A binder at this site has to reconcile two kinds of chemistry. The target, a plasmid stabilization protein from Verrucomicrobiota, offers greasy helical side chains ringed by lysines and arginine, next to a short strand. Covering the nonpolar surface without stranding charges or backbone polar groups is the problem.

The target sequence is: MTREVRLSAQVIAFAKRLAPEPRRALKQGLKGLQQERGDIRALEANLSGYYRLRVGRHRIIFSYGADGAIDAVFIEERQLVYELFEAQFIKRLKS

The starting antibody Fv is: VH: EVQLVESGGGLVQPGRSLRLSCAASGFTFDIYGMHWARQVPGKGLEWVSGIDSLDDSTEYADSVKGRFAMSRDNAKNSLYLEMNSLRTEDTALYYCAKNPGPLLSLSYSYMDVWGQGTTVTVSS VL: DIQMTQSPSSLSASVGDRVTITCRASQSIDKRLSWYQQKPGKAPKLLINSGSNLQSGVPPWFSGSGSGTDFTLTISSLQPEDFATYYCQQSNSERPTFGQGTKVEIK

In silico complex, binder last:
Amino acid sequence: MTREVRLSAQVIAFAKRLAPEPRRALKQGLKGLQQERGDIRALEANLSGYYRLRVGRHRIIFSYGADGAIDAVFIEERQLVYELFEAQFIKRLKS
Amino acid sequence: EVQLVESGGGLVQPGRSLRLSCAASGFTFDIYGMHWARQVPGKGLEWVSGIDSLDDSTEYADSVKGRFAMSRDNAKNSLYLEMNSLRTEDTALYYCAKNPGPLLSLSYSYMDVWGQGTTVTVSS
Amino acid sequence: DIQMTQSPSSLSASVGDRVTITCRASQSIDKRLSWYQQKPGKAPKLLINSGSNLQSGVPPWFSGSGSGTDFTLTISSLQPEDFATYYCQQSNSERPTFGQGTKVEIK
Repeated sequence: MTREVRLSAQVIAFAKRLAPEPRRALKQGLKGLQQERGDIRALEANLSGYYRLRVGRHRIIFSYGADGAIDAVFIEERQLVYELFEAQFIKRLKS
Repeated sequence: EVQLVESGGGLVQPGRSLRLSCAASGFTFDIYGMHWARQVPGKGLEWVSGIDSLDDSTEYADSVKGRFAMSRDNAKNSLYLEMNSLRTEDTALYYCAKNPGPLLSLSYSYMDVWGQGTTVTVSS
Repeated sequence: DIQMTQSPSSLSASVGDRVTITCRASQSIDKRLSWYQQKPGKAPKLLINSGSNLQSGVPPWFSGSGSGTDFTLTISSLQPEDFATYYCQQSNSERPTFGQGTKVEIK
């Protein structure tokens, strides 16, 4: 089964700041996600309902849309991704 | 409002070259993949090429591969099509069109906004 | 390349009629199909993506259905402004291809 993968503006902007080789690796990881392939894990607790895809030193946070597409919503380095996404996610809920 | 305006069409002889431009406005140009498509007068639509926003990678229809080169300049919000070794069968109205997101692959690609087109006539 | 065959090539109908246009793919394309409307002298306009997803601003009397190889565009109550040529387009993992078009004429 193949799924559409949609990228947030944050994911696109981050990708464009990468050097060519890590950017190419990220694009390949996102193409693999169309077939739900890659180093994928479900997230827990405050991030339940989200998943992450690992590509080298980066983690891409994604979820499934109601239409069955994959929404890649956030990307960061391994050490920062969960802290920064959780902070952004909590800020959106307060609004 | 999203707008795409093509230019650079004209009458050229076979074997010559022409460069088309597409000026984009009303959206963040560097986020989206873009396409060229063409339509022979009185006939149907044909996809010509696409370019990704992430790494500027390109894809081409077999009929133009090796002869056409697509590029973009994000600082100028502009899309280009360099057409070389033109043939009479390249005669068409050429459109630029916006993809709804980055062009990771041709899967699920579609053209959500089109320009008005610019006419290319290749004739002796 | 995946061939897209539209039926009919043209049709005439009265205002208020239900109009059905079909598009058949030469192999399964899942729901990777879009419909475009093109009026004389104008650029194509996207109506529907992914088989059935109606674009914002498209009148509610347009709908799309189908999966696999057989797809349908339906105009449930034809309006004078719906005079146009309609194209389907597939976007399976190969280069996009269009149907040959269906011209809808208002009587």

All structures and binding effects here are computed, and none is measured. Binder residues carry HC or LC for heavy or light chain, numbered sequentially rather than by an antibody scheme. Each mutant is built on the running best and compared with it.

At the start, HC CDR-H1 and CDR-H2 lie against target I12, K16 and K27, while CDR-H3 reaches target E4, V5, I12 and L30.

Does HC L54→Y + L103→N + S105→T bind more tightly or more loosely than the starting design? More tightly, by prediction, so this mutant becomes the running best. In CDR-H2, HC L54 rests on target L7 and I12. The larger tyrosine spreads across target I12, A15, R23, L26 and K27, and hydrogen-bonds to the backbone of R23 and K27. In CDR-H3, HC N103 grazes target L7 where leucine had no steady contact, and HC T105 settles against target K31 where serine only brushed K31 and Q34. A ring with a polar tip plausibly suits this mixed surface, but the three swaps arrive together and none can claim the gain alone.

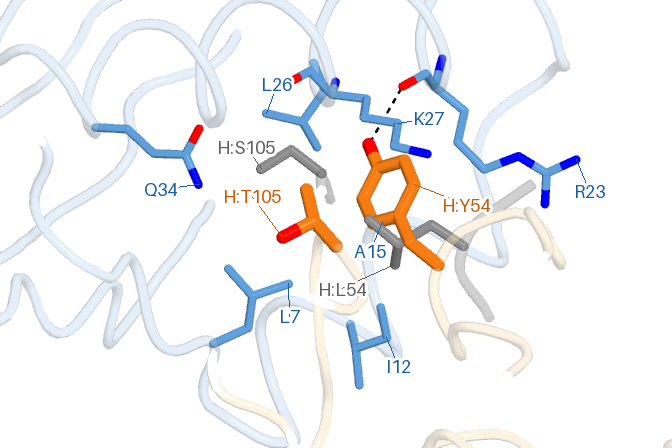
HC L54→Y and S105→T near target L7, I12, A15, R23, L26, K27 and Q34, with old side chains gray, new ones orange and target residues blue. Only one of the repeated predictions is pictured each time, with dashes for its possible hydrogen bonds; a bond that most other predictions lack is treated as absent in the text.

Is HC D55→E deleterious to binding? Yes, the predicted loss is large. HC D55, in CDR-H2, lies against target K27 and forms a salt bridge with it. Glutamate keeps the charge but adds a methylene, and the mutant cannot be placed on the target with confidence. The likely lesson is that the acid's reach matters here.

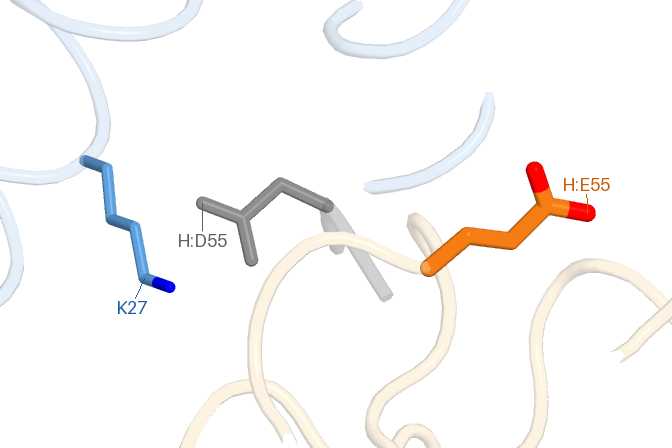
HC D55→E beside target K27, with the mutant laid onto the earlier design's pose.

Does HC D30→H + D52→P + Y108→H make a better or a worse binder? A far worse one in the model, with no reliable binding arrangement. In the running best, the backbone of HC D30 hydrogen-bonds to target K16, HC D52 pairs with target K27, and HC Y108 leans on target E4. Removing two acids near lysines while constraining CDR-H2 with proline could well be costly, though the blame cannot be divided.

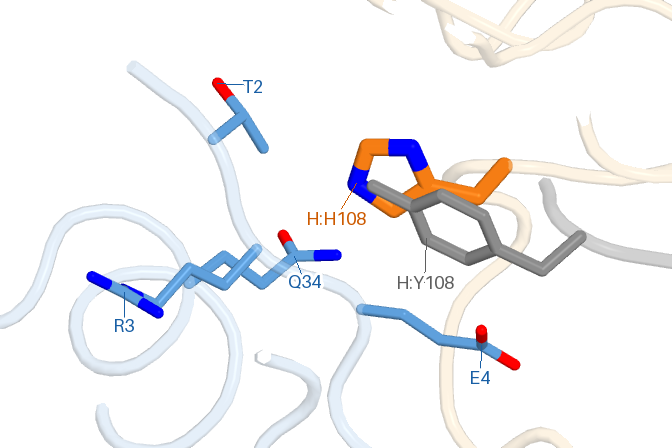
HC Y108→H, one of this mutant's swaps, near target T2, R3, E4 and Q34.

Does HC S53→P tighten or loosen binding? It is predicted to loosen it. The backbone of HC S53 hydrogen-bonds to target K16, whereas proline makes only glancing contact with target I12 and K16. HC Y54 also loses target I12, and HC L104 trades target K27 for V5. Proline's rigid ring may distort CDR-H2 while supplying little packing in return.

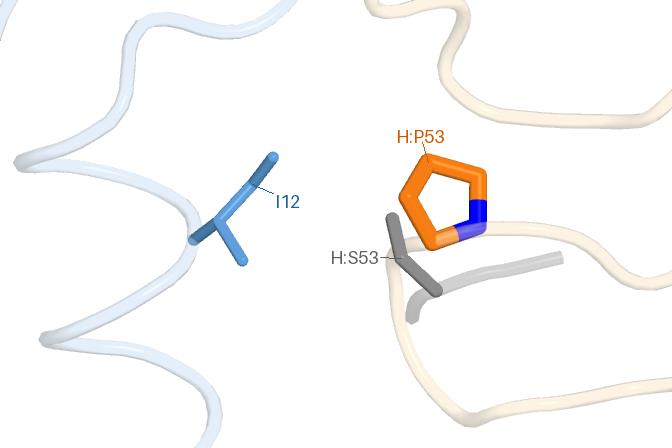
HC S53→P beside target I12.

Is HC I31→W harmful to binding? Yes, severely so in the prediction. HC I31, in CDR-H1, sits against target I12, and with tryptophan no dependable complex emerges. Both side chains are hydrophobic, so size and shape are the probable trouble: an indole may not fit so close to the helix.

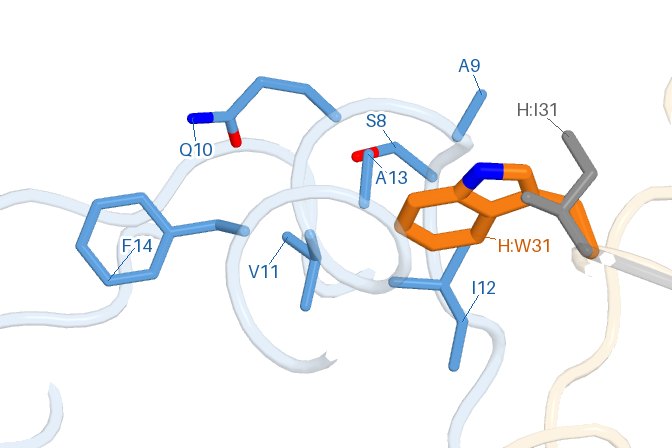
HC I31→W near target residues S8 through F14, with the mutant laid onto the earlier design's pose.

Is the binder better or worse with HC D55→N? Much worse, as computed. Asparagine nearly matches aspartate in shape but cannot form its salt bridge with target K27, and the binding mode becomes uncertain. Read alongside the glutamate mutant, this suggests the position needs both a negative charge and a short side chain.

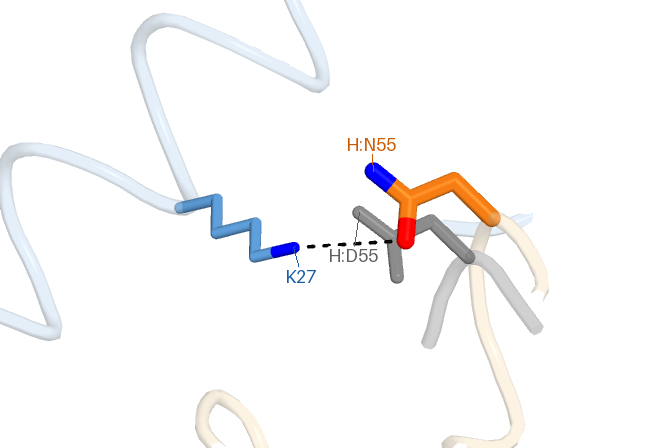
HC D55→N beside target K27.

Does HC P102→Q bind more tightly or more loosely than the running best? Tighter binding is predicted, and the swap is carried forward. HC P102, in CDR-H3, rests on target L7 and I12. Glutamine instead hydrogen-bonds to the backbone of target L7, through both its own backbone and its side chain. Nearby, HC N103 gains a hydrogen bond to target E4, and HC L104 gains backbone pairing and packing with target V5, although HC Y54 loses target I12. Replacing proline restores a backbone NH and frees the loop, which probably lets it pair with the target strand.

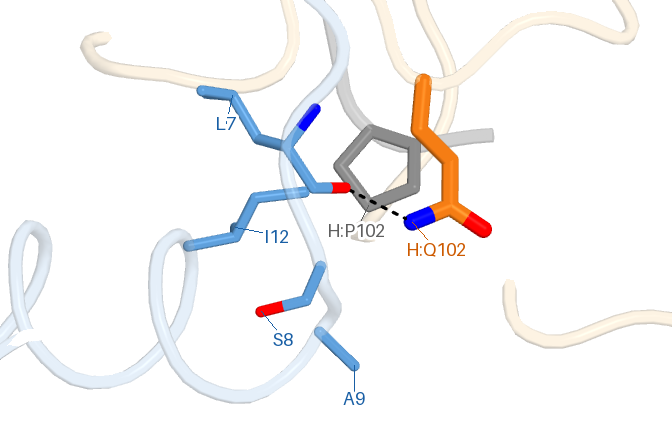
HC P102→Q near target L7, S8, A9 and I12.

Is HC Y54→R detrimental? Yes, the model predicts a steep loss and finds no trustworthy placement. HC Y54 now contacts target L7, A15, R23, L26 and K27, and hydrogen-bonds to the backbone of R23 and K27. Leucine and tyrosine are both accommodated here. Arginine would put a positive charge among nonpolar side chains and beside basic ones, a likely mismatch.

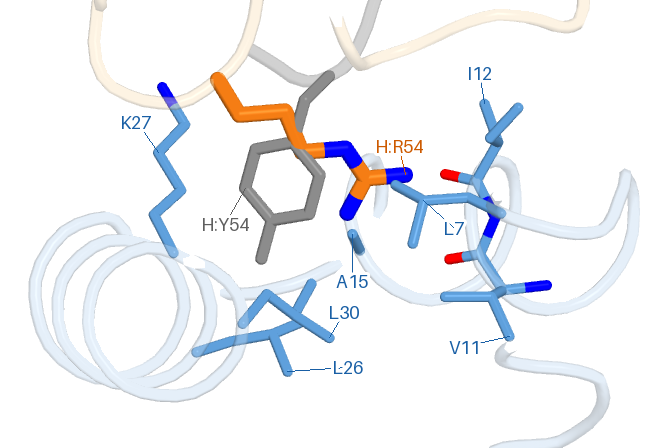
HC Y54→R among target L7, V11, I12, A15, L26, K27 and L30.

Does HC Y108→N improve or impair the binder? Neither; predicted binding stays comparable, and tyrosine is kept. Asparagine touches target E4 just as tyrosine does, while the hydrogen bond to E4 passes from HC N103 to HC S107. The aromatic ring seems dispensable at this CDR-H3 position.

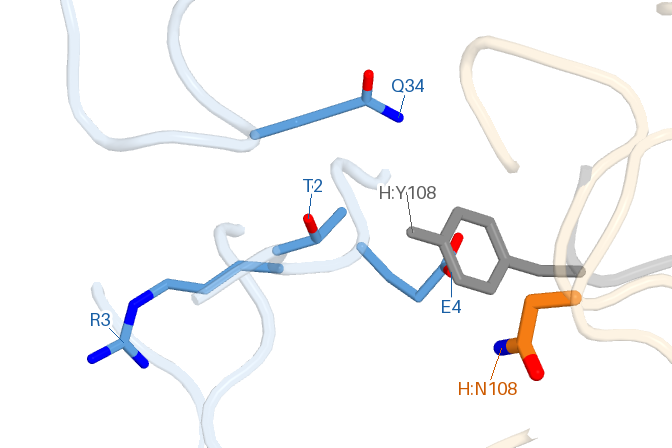
HC Y108→N near target T2, R3, E4 and Q34.

Is binding tighter or looser with HC T105→D? It is expected to be about the same, so threonine stays. Aspartate keeps the contact with target K31 and adds a salt bridge to it, but HC L104 no longer packs against target V5. That loss may offset the gain, or the new ion pair may be worth little in competition with water.

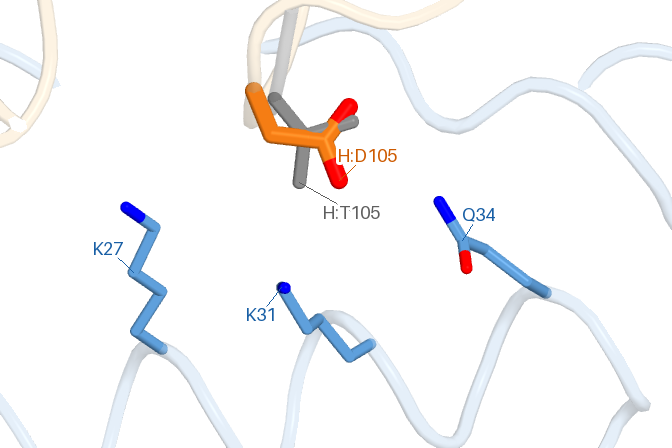
HC T105→D near target K27, K31 and Q34.

Is HC S53→V deleterious? No, it is predicted to be advantageous, and this mutant becomes the running best. The backbone hydrogen bond from HC S53 to target K16 gives way to valine packing against target I12. HC D30 picks up a backbone hydrogen bond and a salt bridge with K16, while HC Y54 loses target L7. Proline also gives up serine's bond, but valine appears to repay it with real nonpolar contact while letting a neighbor engage the lysine.

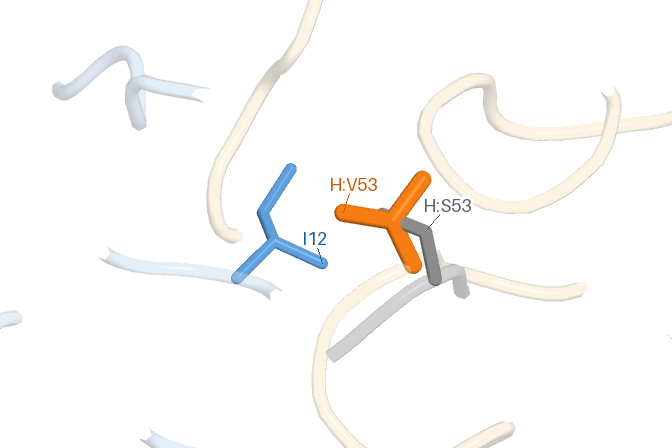
HC S53→V beside target I12.

Does HC Y108→K yield a better or a worse binder? A far worse one, by prediction. Lysine lies against target E4 as tyrosine does, without forming a salt bridge, and HC N103 gains packing on E4. These contacts do not explain the drop. Since neutral asparagine is tolerated, added positive charge near a base-rich site is one possible cause.

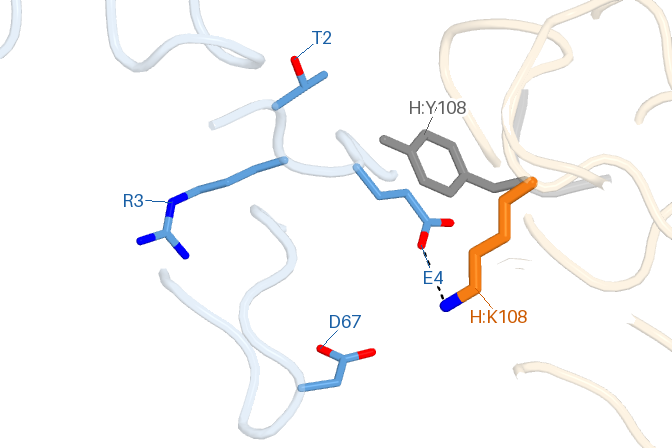
HC Y108→K near target T2, R3, E4 and D67.

Does HC L104→G strengthen or weaken binding? The computed binding is far weaker. HC L104 pairs its backbone with target V5 and packs against V5, L7, L30 and K31. With glycine the binder shifts: HC G104 pairs with target L7, HC L106 takes over the V5 pairing and contacts L30, and HC N103 rests on L7. HC Q102 loses its bonds to L7, and HC D30 its salt bridge with target K16. The leucine side chain apparently holds the loop in register, and the substitute contacts do not compensate.

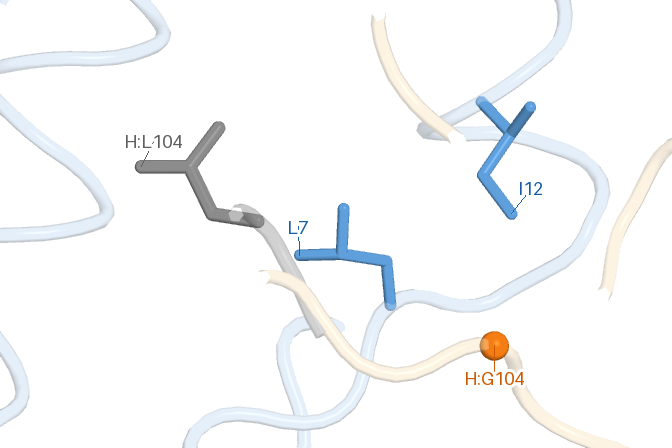
HC L104→G near target L7 and I12, with the old binder laid onto the new pose.

Does LC S52→K harm binding? No, its predicted effect is neutral, and serine stays. Neither residue makes steady contact with the target from this CDR-L2 position, so the added charge is probably too remote to matter.

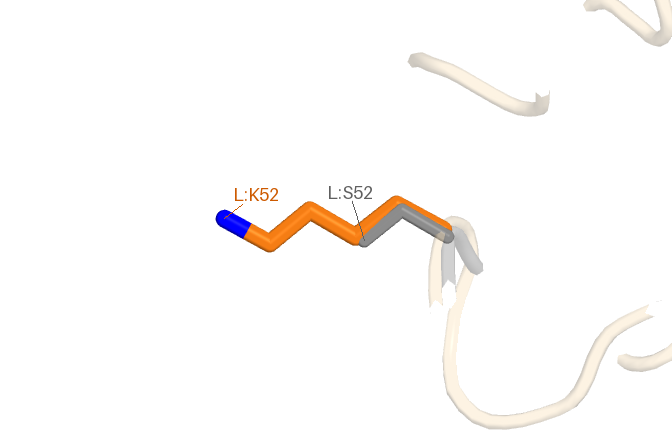
LC S52→K, with no target residue close enough to be drawn.

Is the binder better or worse for LC S93→N? Neither; the model finds it comparable, and the swap is not kept. Serine and asparagine both lack a lasting target contact in CDR-L3, so this mild polar exchange has little to act on.

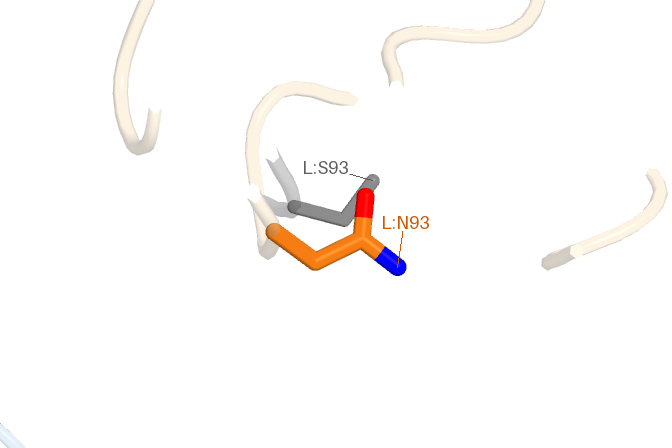
LC S93→N, with no target residue near enough to be shown.

Does HC Y108→N tighten or loosen binding now that HC V53 is present? Neither; it is again predicted to bind about as well, and tyrosine remains. The contact with target E4 persists. HC N103 loses its hydrogen bond to E4, while LC R32 gains a salt bridge with it. This glutamate seems able to change partners at little cost.

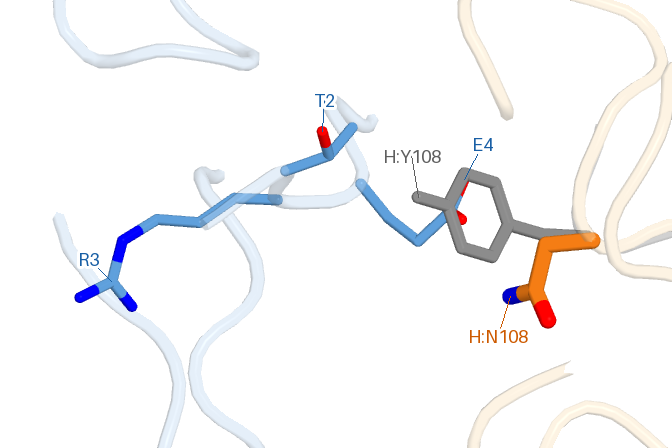
HC Y108→N near target T2, R3 and E4.

The best design overall carries HC S53→V + L54→Y + P102→Q + L103→N + S105→T. It is predicted to bind far better than the start, with a confidently modelled interface.

Its sequence is: VH: EVQLVESGGGLVQPGRSLRLSCAASGFTFDIYGMHWARQVPGKGLEWVSGIDVYDDSTEYADSVKGRFAMSRDNAKNSLYLEMNSLRTEDTALYYCAKNPGQNLTLSYSYMDVWGQGTTVTVSS VL: DIQMTQSPSSLSASVGDRVTITCRASQSIDKRLSWYQQKPGKAPKLLINSGSNLQSGVPPWFSGSGSGTDFTLTISSLQPEDFATYYCQQSNSERPTFGQGTKVEIK

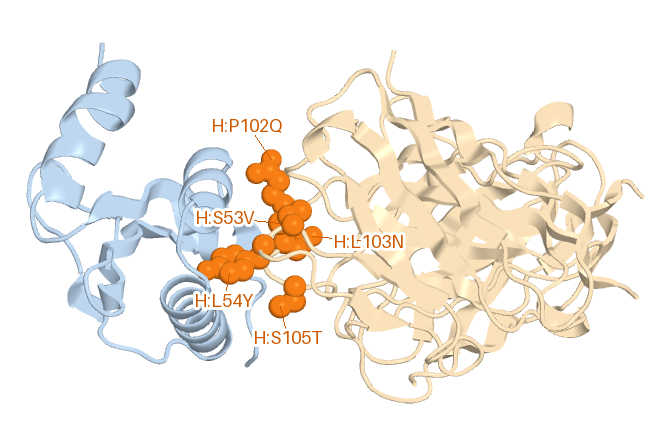
The whole final complex, with the target pale blue, the binder pale orange and side chains that differ from the start as orange spheres.

The predictions favor a binder that covers the nonpolar patch, pairs with the strand and meets the lysines with acids. Compact aliphatic side chains at HC 31 and 53 suit target I12. Tyrosine at HC 54 fits among target A15, R23, L26 and K27, though its benefit is never isolated. Glutamine at HC 102 and leucine at HC 104 pair with the backbone of target L7 and V5, and the leucine also packs against those residues and target L30 and K31. Target K27 calls for aspartate specifically at HC 55, supported by HC D52 and S57, while HC D30 meets target K16.

There is latitude for threonine or aspartate at HC 105, tyrosine or asparagine at HC 108, and the swaps tried at LC 52 and 93. The predictions disfavor positive charge at HC 54 or 108, tryptophan at HC 31, proline at HC 53 or 102, a longer or uncharged replacement for HC D55, and removal of the HC L104 side chain.